Designing a minibinder against a GAF domain

This site on a GAF domain-containing protein from an Elusimicrobiota bacterium poses a mixed chemical problem: a strand edge offering backbone hydrogen bonds runs beside a partly greasy helix, with charged groups around the rim. All structures and outcomes here were computed, and none came from an assay.

Target: MNEALDLVLRQARAKIGSLMLFDPLERALRIVAARGFSQDIMDHIKNLRLTPGQGIAGHVYQTGHPYYLKSPEDDPLFVRQNIPVGPGFQFLSIPLRNDHKQTVGVLNIHFPTESVLGPDDLMALSQLANRLTVKYLPVFNSKNQSLLPC

Starting 93-residue minibinder: MTVDFTVDLENISAESIREILLAKFSKFFDNLEDVEVELFRIKDDDDDGDGKWQVLAQLIFKDDDDDGDDDIYKKRRVSAEVDPDGRVTVELN

In the starting model, the binder's second strand paired with the target's Pro66–Lys70 stretch, while its third and fourth strands covered the target helix from Pro119 to Gln127. Each round altered the incumbent, the best design so far. Throughout, substituted residues are the binder's, and the partners they touch are the target's.

1. Round one made p.Glu38His + p.Leu39Ser + p.Phe40Leu + p.Arg41Met along the second strand. Glu38 had formed a salt bridge with Arg97, Leu39 grazed His65 and Pro66, Phe40 lay against Pro66, Leu92 and Leu122, and Arg41 paired its backbone with Pro66 and Tyr68. For predicted binding, the set was very harmful. No reliable pose emerged, and no single substitution could be blamed.

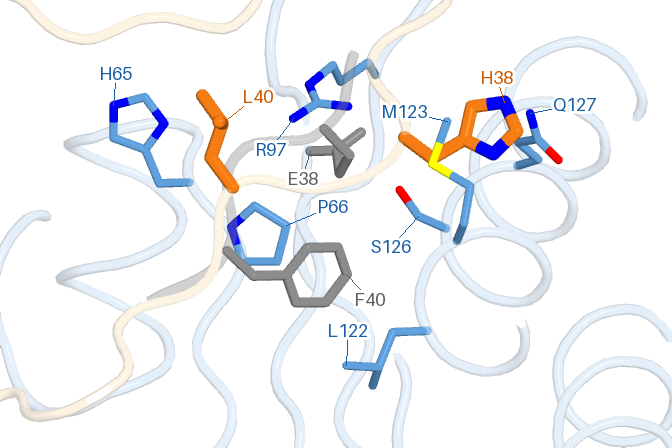
Overlay of p.Glu38His + p.Phe40Leu on the incumbent's pose near target Pro66, Arg97 and Leu122, with old side chains gray, new ones orange and target residues blue. Each close-up shows one of several predicted models, with close polar atoms joined by dashes; the text counts only contacts that most of the models share.

2. Next came p.Leu39Asn, at the residue grazing His65 and Pro66. Binding-wise, the variant was predicted to be severely impaired, with no dependable placement. Asparagine is polar and a poor strand former, so it may have unsettled the pairing strand.

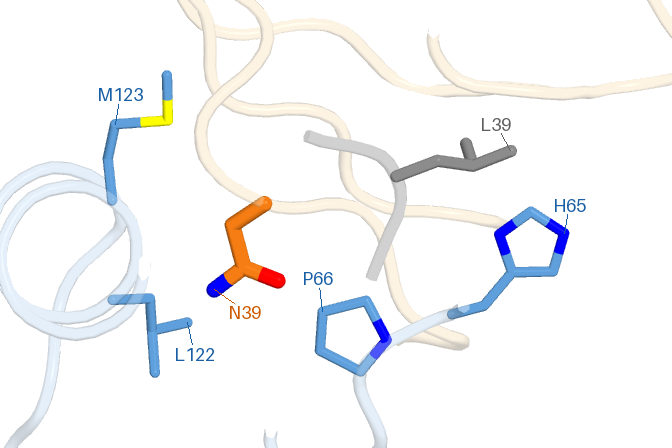
Overlay of p.Leu39Asn on the incumbent's pose, by target His65 and Pro66.

3. The substitution p.Asp65Asn neutralized a binder loop residue with no lasting target contact. With the incumbent as the baseline, computed affinity stayed about level, and the change was not kept. Asn65 also stayed clear of the target, which probably explains the indifference.

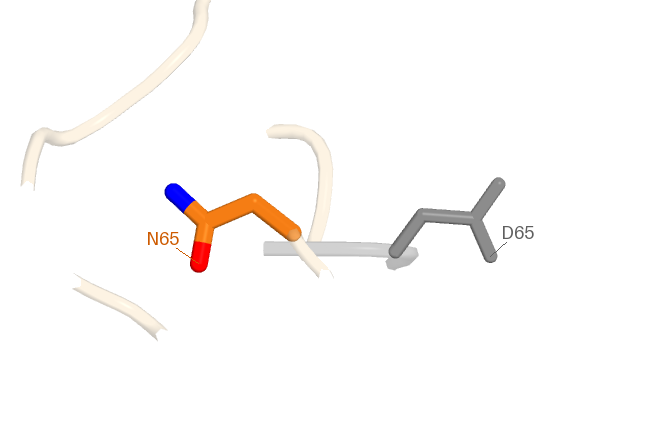
The p.Asp65Asn site, with no target residue close enough to draw.

4. In p.Ile12Val + p.Leu39Phe + p.Phe40Tyr + p.Asp44Glu, the first two old residues had brushed His65, Phe40 had occupied the Pro66–Leu92–Leu122 patch, and Asp44 had paired with Lys70. Predicted affinity was roughly maintained, and the incumbent stayed. Val12 and Phe39 engaged His65 and Glu44 kept the salt bridge, but Tyr40 missed Leu92 and binder Arg77 lost its hydrogen bond to Gln127. Gains and losses may have cancelled.

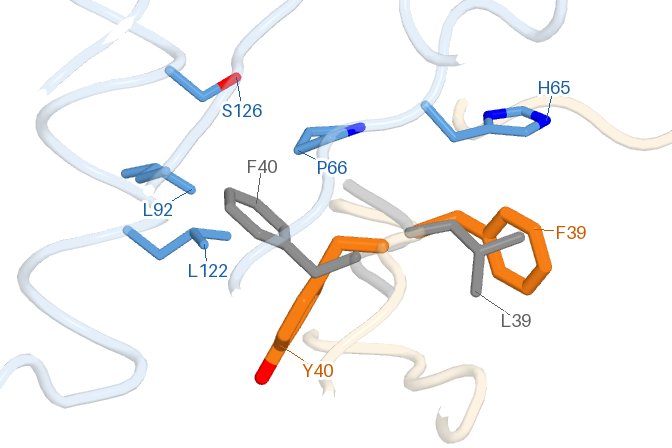
View of p.Leu39Phe + p.Phe40Tyr with target His65, Pro66, Leu92 and Leu122.

5. On its own, p.Phe40Leu removed the ring resting on Pro66, Leu92 and Leu122. In silico, it looked like a major downgrade, and the binder could not be placed with confidence. Leucine is hydrophobic too, but presumably too small to fill this patch.

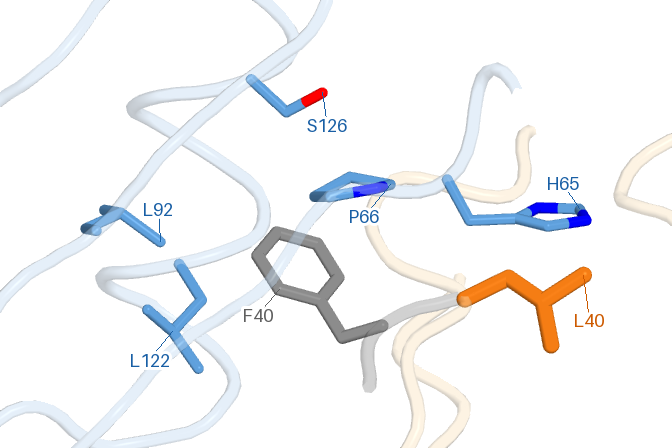
Overlay of p.Phe40Leu on the incumbent's pose, facing target Pro66, Leu92 and Leu122.

6. With p.Leu39Ile, an isomer replaced the leucine that skimmed His65 and Pro66. For predicted binding this was beneficial, and the variant became the incumbent. Ile39 settled against His65, and binder Ile12 gained side-chain contact and a backbone hydrogen bond there. Beta-branched residues favor strands, so isoleucine plausibly steadied this edge while remaining nonpolar.

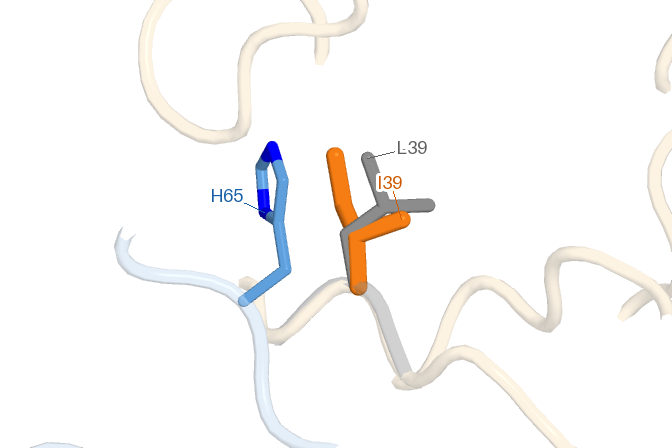
View of p.Leu39Ile beside target His65.

7. This round combined p.Glu36Thr + p.Lys43Tyr + p.Leu56Asp + p.Gln58Asn. Glu36 had hydrogen-bonded to Gln127, Lys43 had joined the backbone pairing and formed a salt bridge with Asp75, Leu56 had covered Pro119, Leu122 and Met123, and Gln58 had grazed the helix. The variant was modelled as badly impaired, with no credible pose. A carboxylate on the greasy helix and the forfeited salt bridge were both suspects.

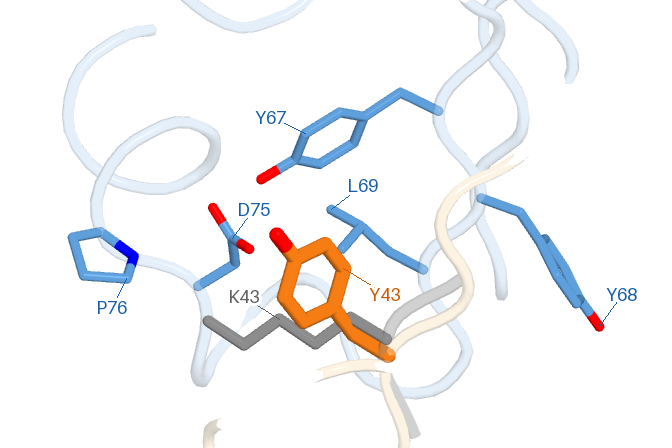
View of p.Lys43Tyr near target Tyr67, Tyr68 and Asp75.

8. The substitution p.Glu38Lys reversed the charge of a residue that paired with Arg97, hydrogen-bonded to Ser126 and leaned on Met123. Relative to the incumbent, it lowered predicted affinity. Lys38 still lay along Met123 and Ser126 but made neither polar bond, and its positive charge was probably unwelcome near Arg97.

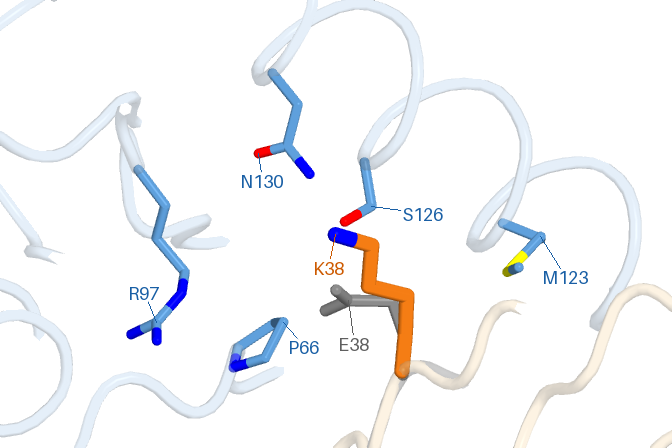
View of p.Glu38Lys with target Arg97, Met123 and Ser126.

9. In the fourth strand, p.Arg77Leu replaced an arginine hydrogen-bonded to Gln127 and the Asp120 backbone. Computed affinity improved, and the substitution was carried forward. Leu77 nestled against Pro119, Asp120 and Met123, while binder Gln58 picked up a hydrogen bond to Gln127. A compact hydrocarbon apparently suited this surface better than a long, charged side chain.

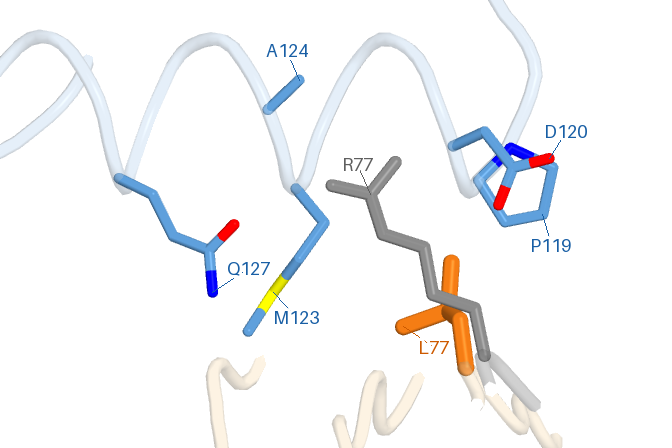
View of p.Arg77Leu with target Pro119, Asp120, Met123 and Gln127.

10. The set p.Leu56Thr + p.Gln58Arg + p.Leu77Phe + p.Ser79Lys remodelled the face over the helix, where both leucines touched Pro119 and Met123, Gln58 bonded to Gln127, and Ser79 met Pro119. The calculation suggested a steep downgrade. Most contacts survived, but Phe77 reached only Asp120. Poorer coverage of the nonpolar surface may have contributed, as may the added positive charge.

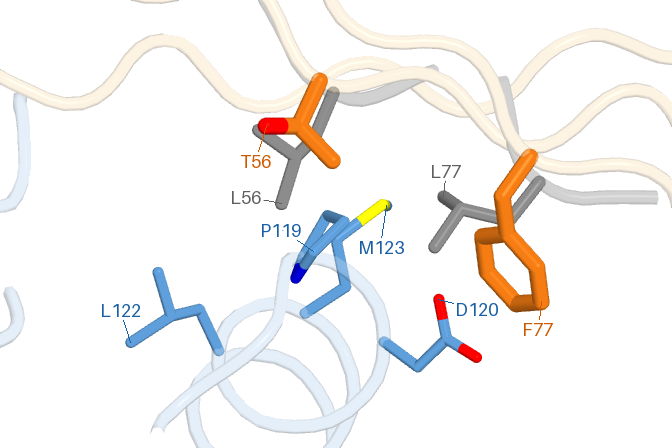
View of p.Leu56Thr + p.Leu77Phe over target Pro119, Asp120 and Met123.

11. Then came p.Asp45Gly + p.Leu56Pro + p.Gln58Asp + p.Leu77Tyr. Asp45 had skimmed Lys70 and Ser71, the leucines had covered Pro119 and Met123, and Gln58 had bonded to Gln127. For modelled binding, the combination was strongly harmful. Tyr77 hydrogen-bonded to the Asp120 backbone but left Pro119 and Met123. Pro56 kept its contacts, though proline, lacking an amide hydrogen, could have disturbed the sheet.

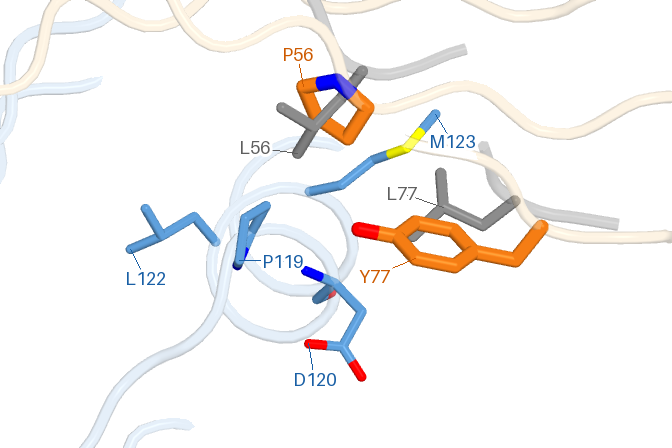
View of p.Leu56Pro + p.Leu77Tyr over target Pro119, Asp120 and Met123.

12. In p.Phe40Ile + p.Asp44Trp + p.Asp45Ser + p.Leu77Thr, the outgoing residues were the ring on the hydrophobic patch, Lys70's salt-bridge partner, its neighbor near Ser71, and a leucine on the helix. Predicted binding was greatly impaired. The binder docked differently, with Ile40 pairing its backbone with Lys70, Trp44 against Thr63 and His65, and Thr77 off the target. Probably too few anchors remained to hold the original register.

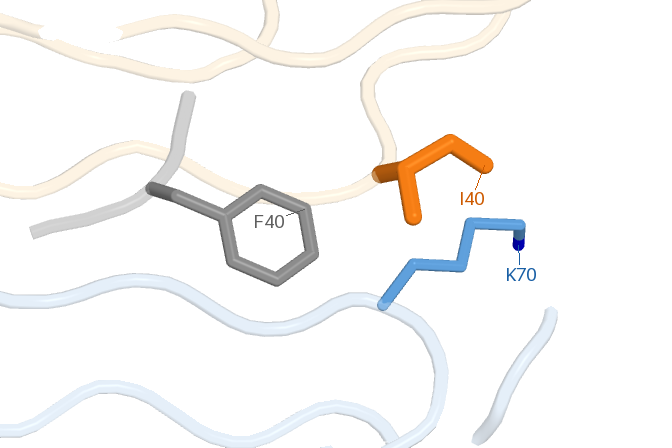
View of p.Phe40Ile near target Lys70, with the incumbent overlaid on the variant's pose.

13. The next set was p.Ile12Met + p.Glu36Met + p.Phe40Leu + p.Asp50Ile. Ile12 had hydrogen-bonded to His65 and Glu36 to Gln127, Phe40 had filled its patch, and Asp50 had brushed Tyr67. Against the incumbent, expected affinity fell sharply. Ile50 gained a backbone hydrogen bond to Tyr67, but both methionines made only glancing contact. Leu40 touched just Pro66, consistent with round five.

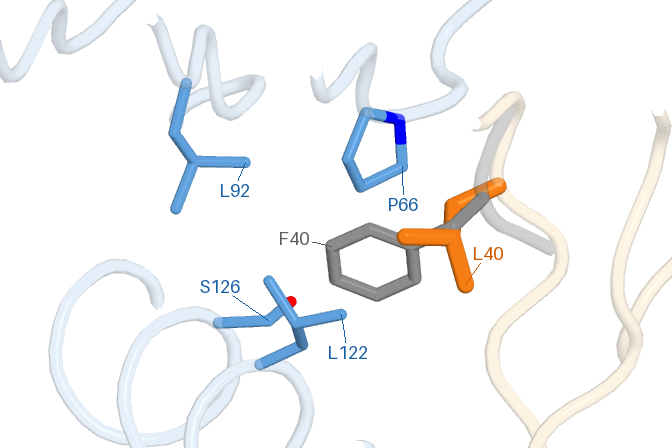
View of p.Phe40Leu with target Pro66, Leu92 and Leu122.

14. This round introduced p.Phe40Tyr + p.Asp45Lys + p.Asp50Pro + p.Gln54His. Phe40 had sat on its patch, Asp45 had skimmed Lys70 and Ser71, Asp50 had brushed Tyr67, and Gln54 had no stable partner. Predicted affinity improved, and all four entered the incumbent. Tyr40 kept the ring contacts and added hydrogen bonds to Ser126 and the Leu122 backbone, although binder Glu38 lost its own to Ser126. Lys45 rested on Ser71, while Pro50 and His54 made little or no contact. The hydroxyl was an attractive explanation, but it was never tested alone, and it had made neither bond in round four.

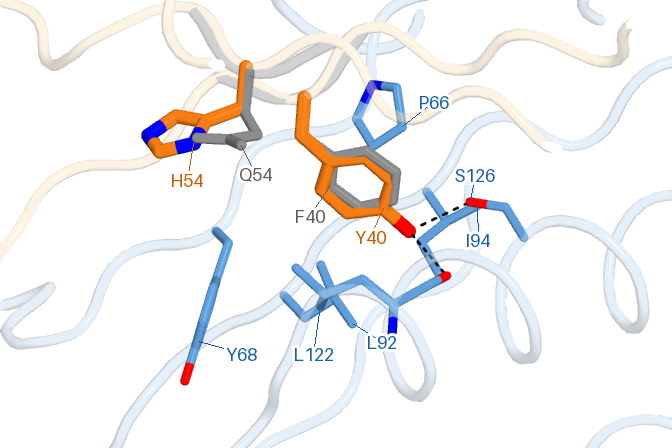
View of p.Phe40Tyr + p.Gln54His with target Pro66, Leu92, Leu122 and Ser126.

15. In p.Ile12Thr + p.Arg41Phe + p.Ile42Tyr + p.Asp44Glu, the old residues had contacted His65, Tyr67, Tyr68 and Lys70, respectively. In silico, this looked like a downgrade. Backbone pairing persisted, and the new rings reached Leu69 and Lys70. However, Glu44 lost the salt bridge, and binder Tyr40 lost Leu92 and its hydrogen bonds. Since Glu44 had kept that bridge in round four, the bulkier rings may have shifted the strand.

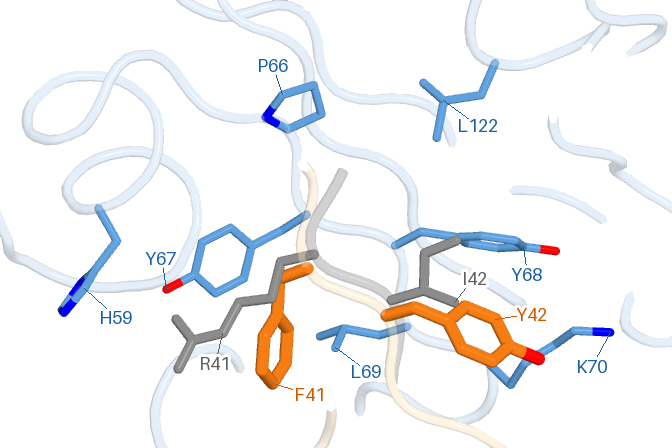
View of p.Arg41Phe + p.Ile42Tyr along target Tyr67, Tyr68, Leu69 and Lys70.

16. The set p.Ile39Asn + p.Tyr40Ile + p.Gln58Asn + p.Leu77Asn replaced the residues touching His65, the hydrophobic patch, Gln127 and the Pro119–Met123 surface, respectively. For computed binding it was very harmful, leaving no trustworthy pose. Asn39 alone had done as much in round two, and losing the ring probably compounded it.

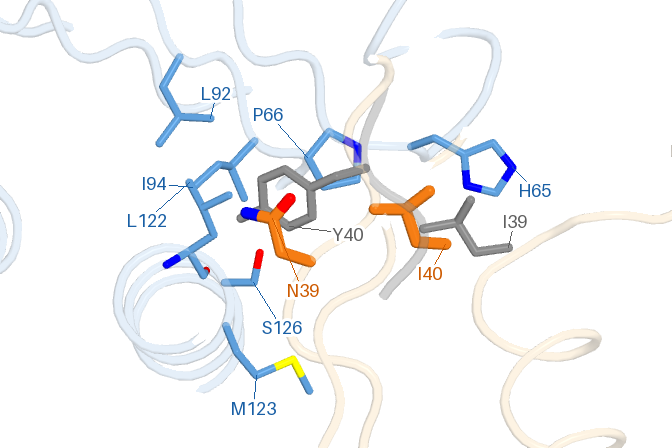
Overlay of p.Ile39Asn + p.Tyr40Ile on the incumbent's pose, near target His65, Pro66 and Leu122.

17. The lone substitution p.Tyr40Leu removed both the ring on the patch and the hydroxyl bonded to Leu122 and Ser126. The variant's predicted binding was impaired. Leu40 still touched Pro66 and Leu122 but lost Leu92 and the hydrogen bonds. The pose held, unlike in round five, perhaps because the substitutions adopted since then supported it.

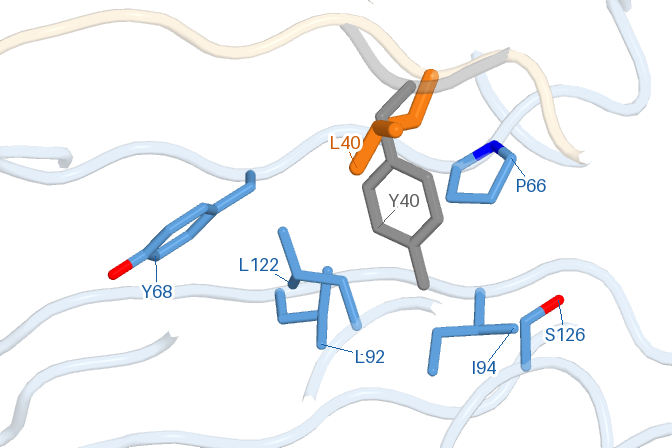
View of p.Tyr40Leu with target Pro66, Leu92, Leu122 and Ser126.

18. In p.Ile39Ser + p.Arg41Tyr + p.Ile42Phe + p.Leu56Trp, the first three old residues had lain against His65, Tyr67 and Tyr68, and Leu56 against the helix. Compared with the incumbent, predicted affinity dropped steeply, and no convincing pose was found. A polar residue at 39 and crowding by the rings were plausible causes, but could not be separated.

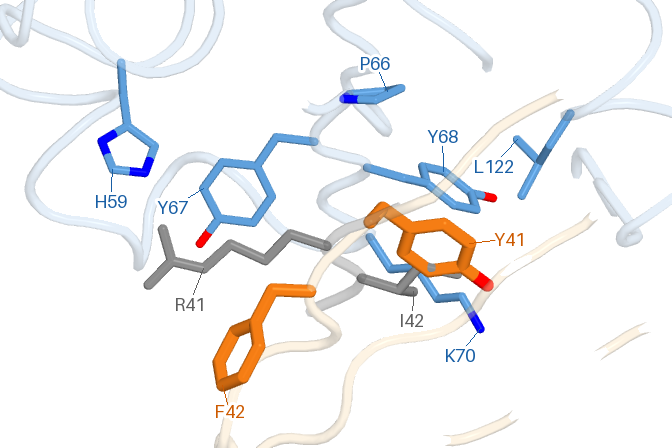
Overlay of p.Arg41Tyr + p.Ile42Phe on the incumbent's pose, along target Tyr67, Tyr68 and Lys70.

The best design was that of round fourteen, carrying p.Leu39Ile + p.Phe40Tyr + p.Asp45Lys + p.Asp50Pro + p.Gln54His + p.Arg77Leu. It was predicted to bind far better than the start, through a confidently modelled interface.

Final sequence: MTVDFTVDLENISAESIREILLAKFSKFFDNLEDVEVEIYRIKDKDDDGPGKWHVLAQLIFKDDDDDGDDDIYKKRLVSAEVDPDGRVTVELN

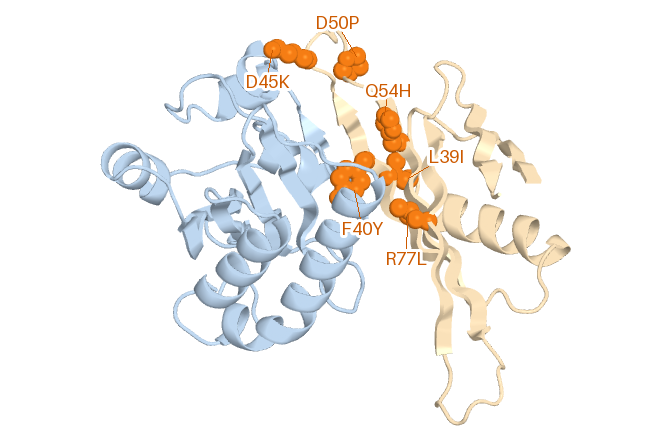
The final complex, with the target pale blue, the binder pale orange and side chains that differ from the start as orange spheres.

The predictions favored a binder whose positions 41 and 43 paired backbones with the target's Pro66–Lys70 edge, with isoleucine at 39 against His65. They favored an aromatic ring at 40 over target Pro66, Leu92 and Leu122, with tyrosine also able to reach Ser126. Leucine at 77 suited the target's Pro119–Met123 surface, as apparently did leucine at 56, though that was never varied alone. Around this core, binder Glu38 complemented target Arg97, and the best design retained Lys43 against target Asp75, Asp44 against Lys70, and Glu36 and Gln58 against Gln127. The predictions disfavored a polar residue at 39, an aliphatic one at 40 and a positive charge at 38. Less certainly, since they appeared only in combinations, they also disfavored rings at 41, 42 or 77 and replacing the leucine at 56.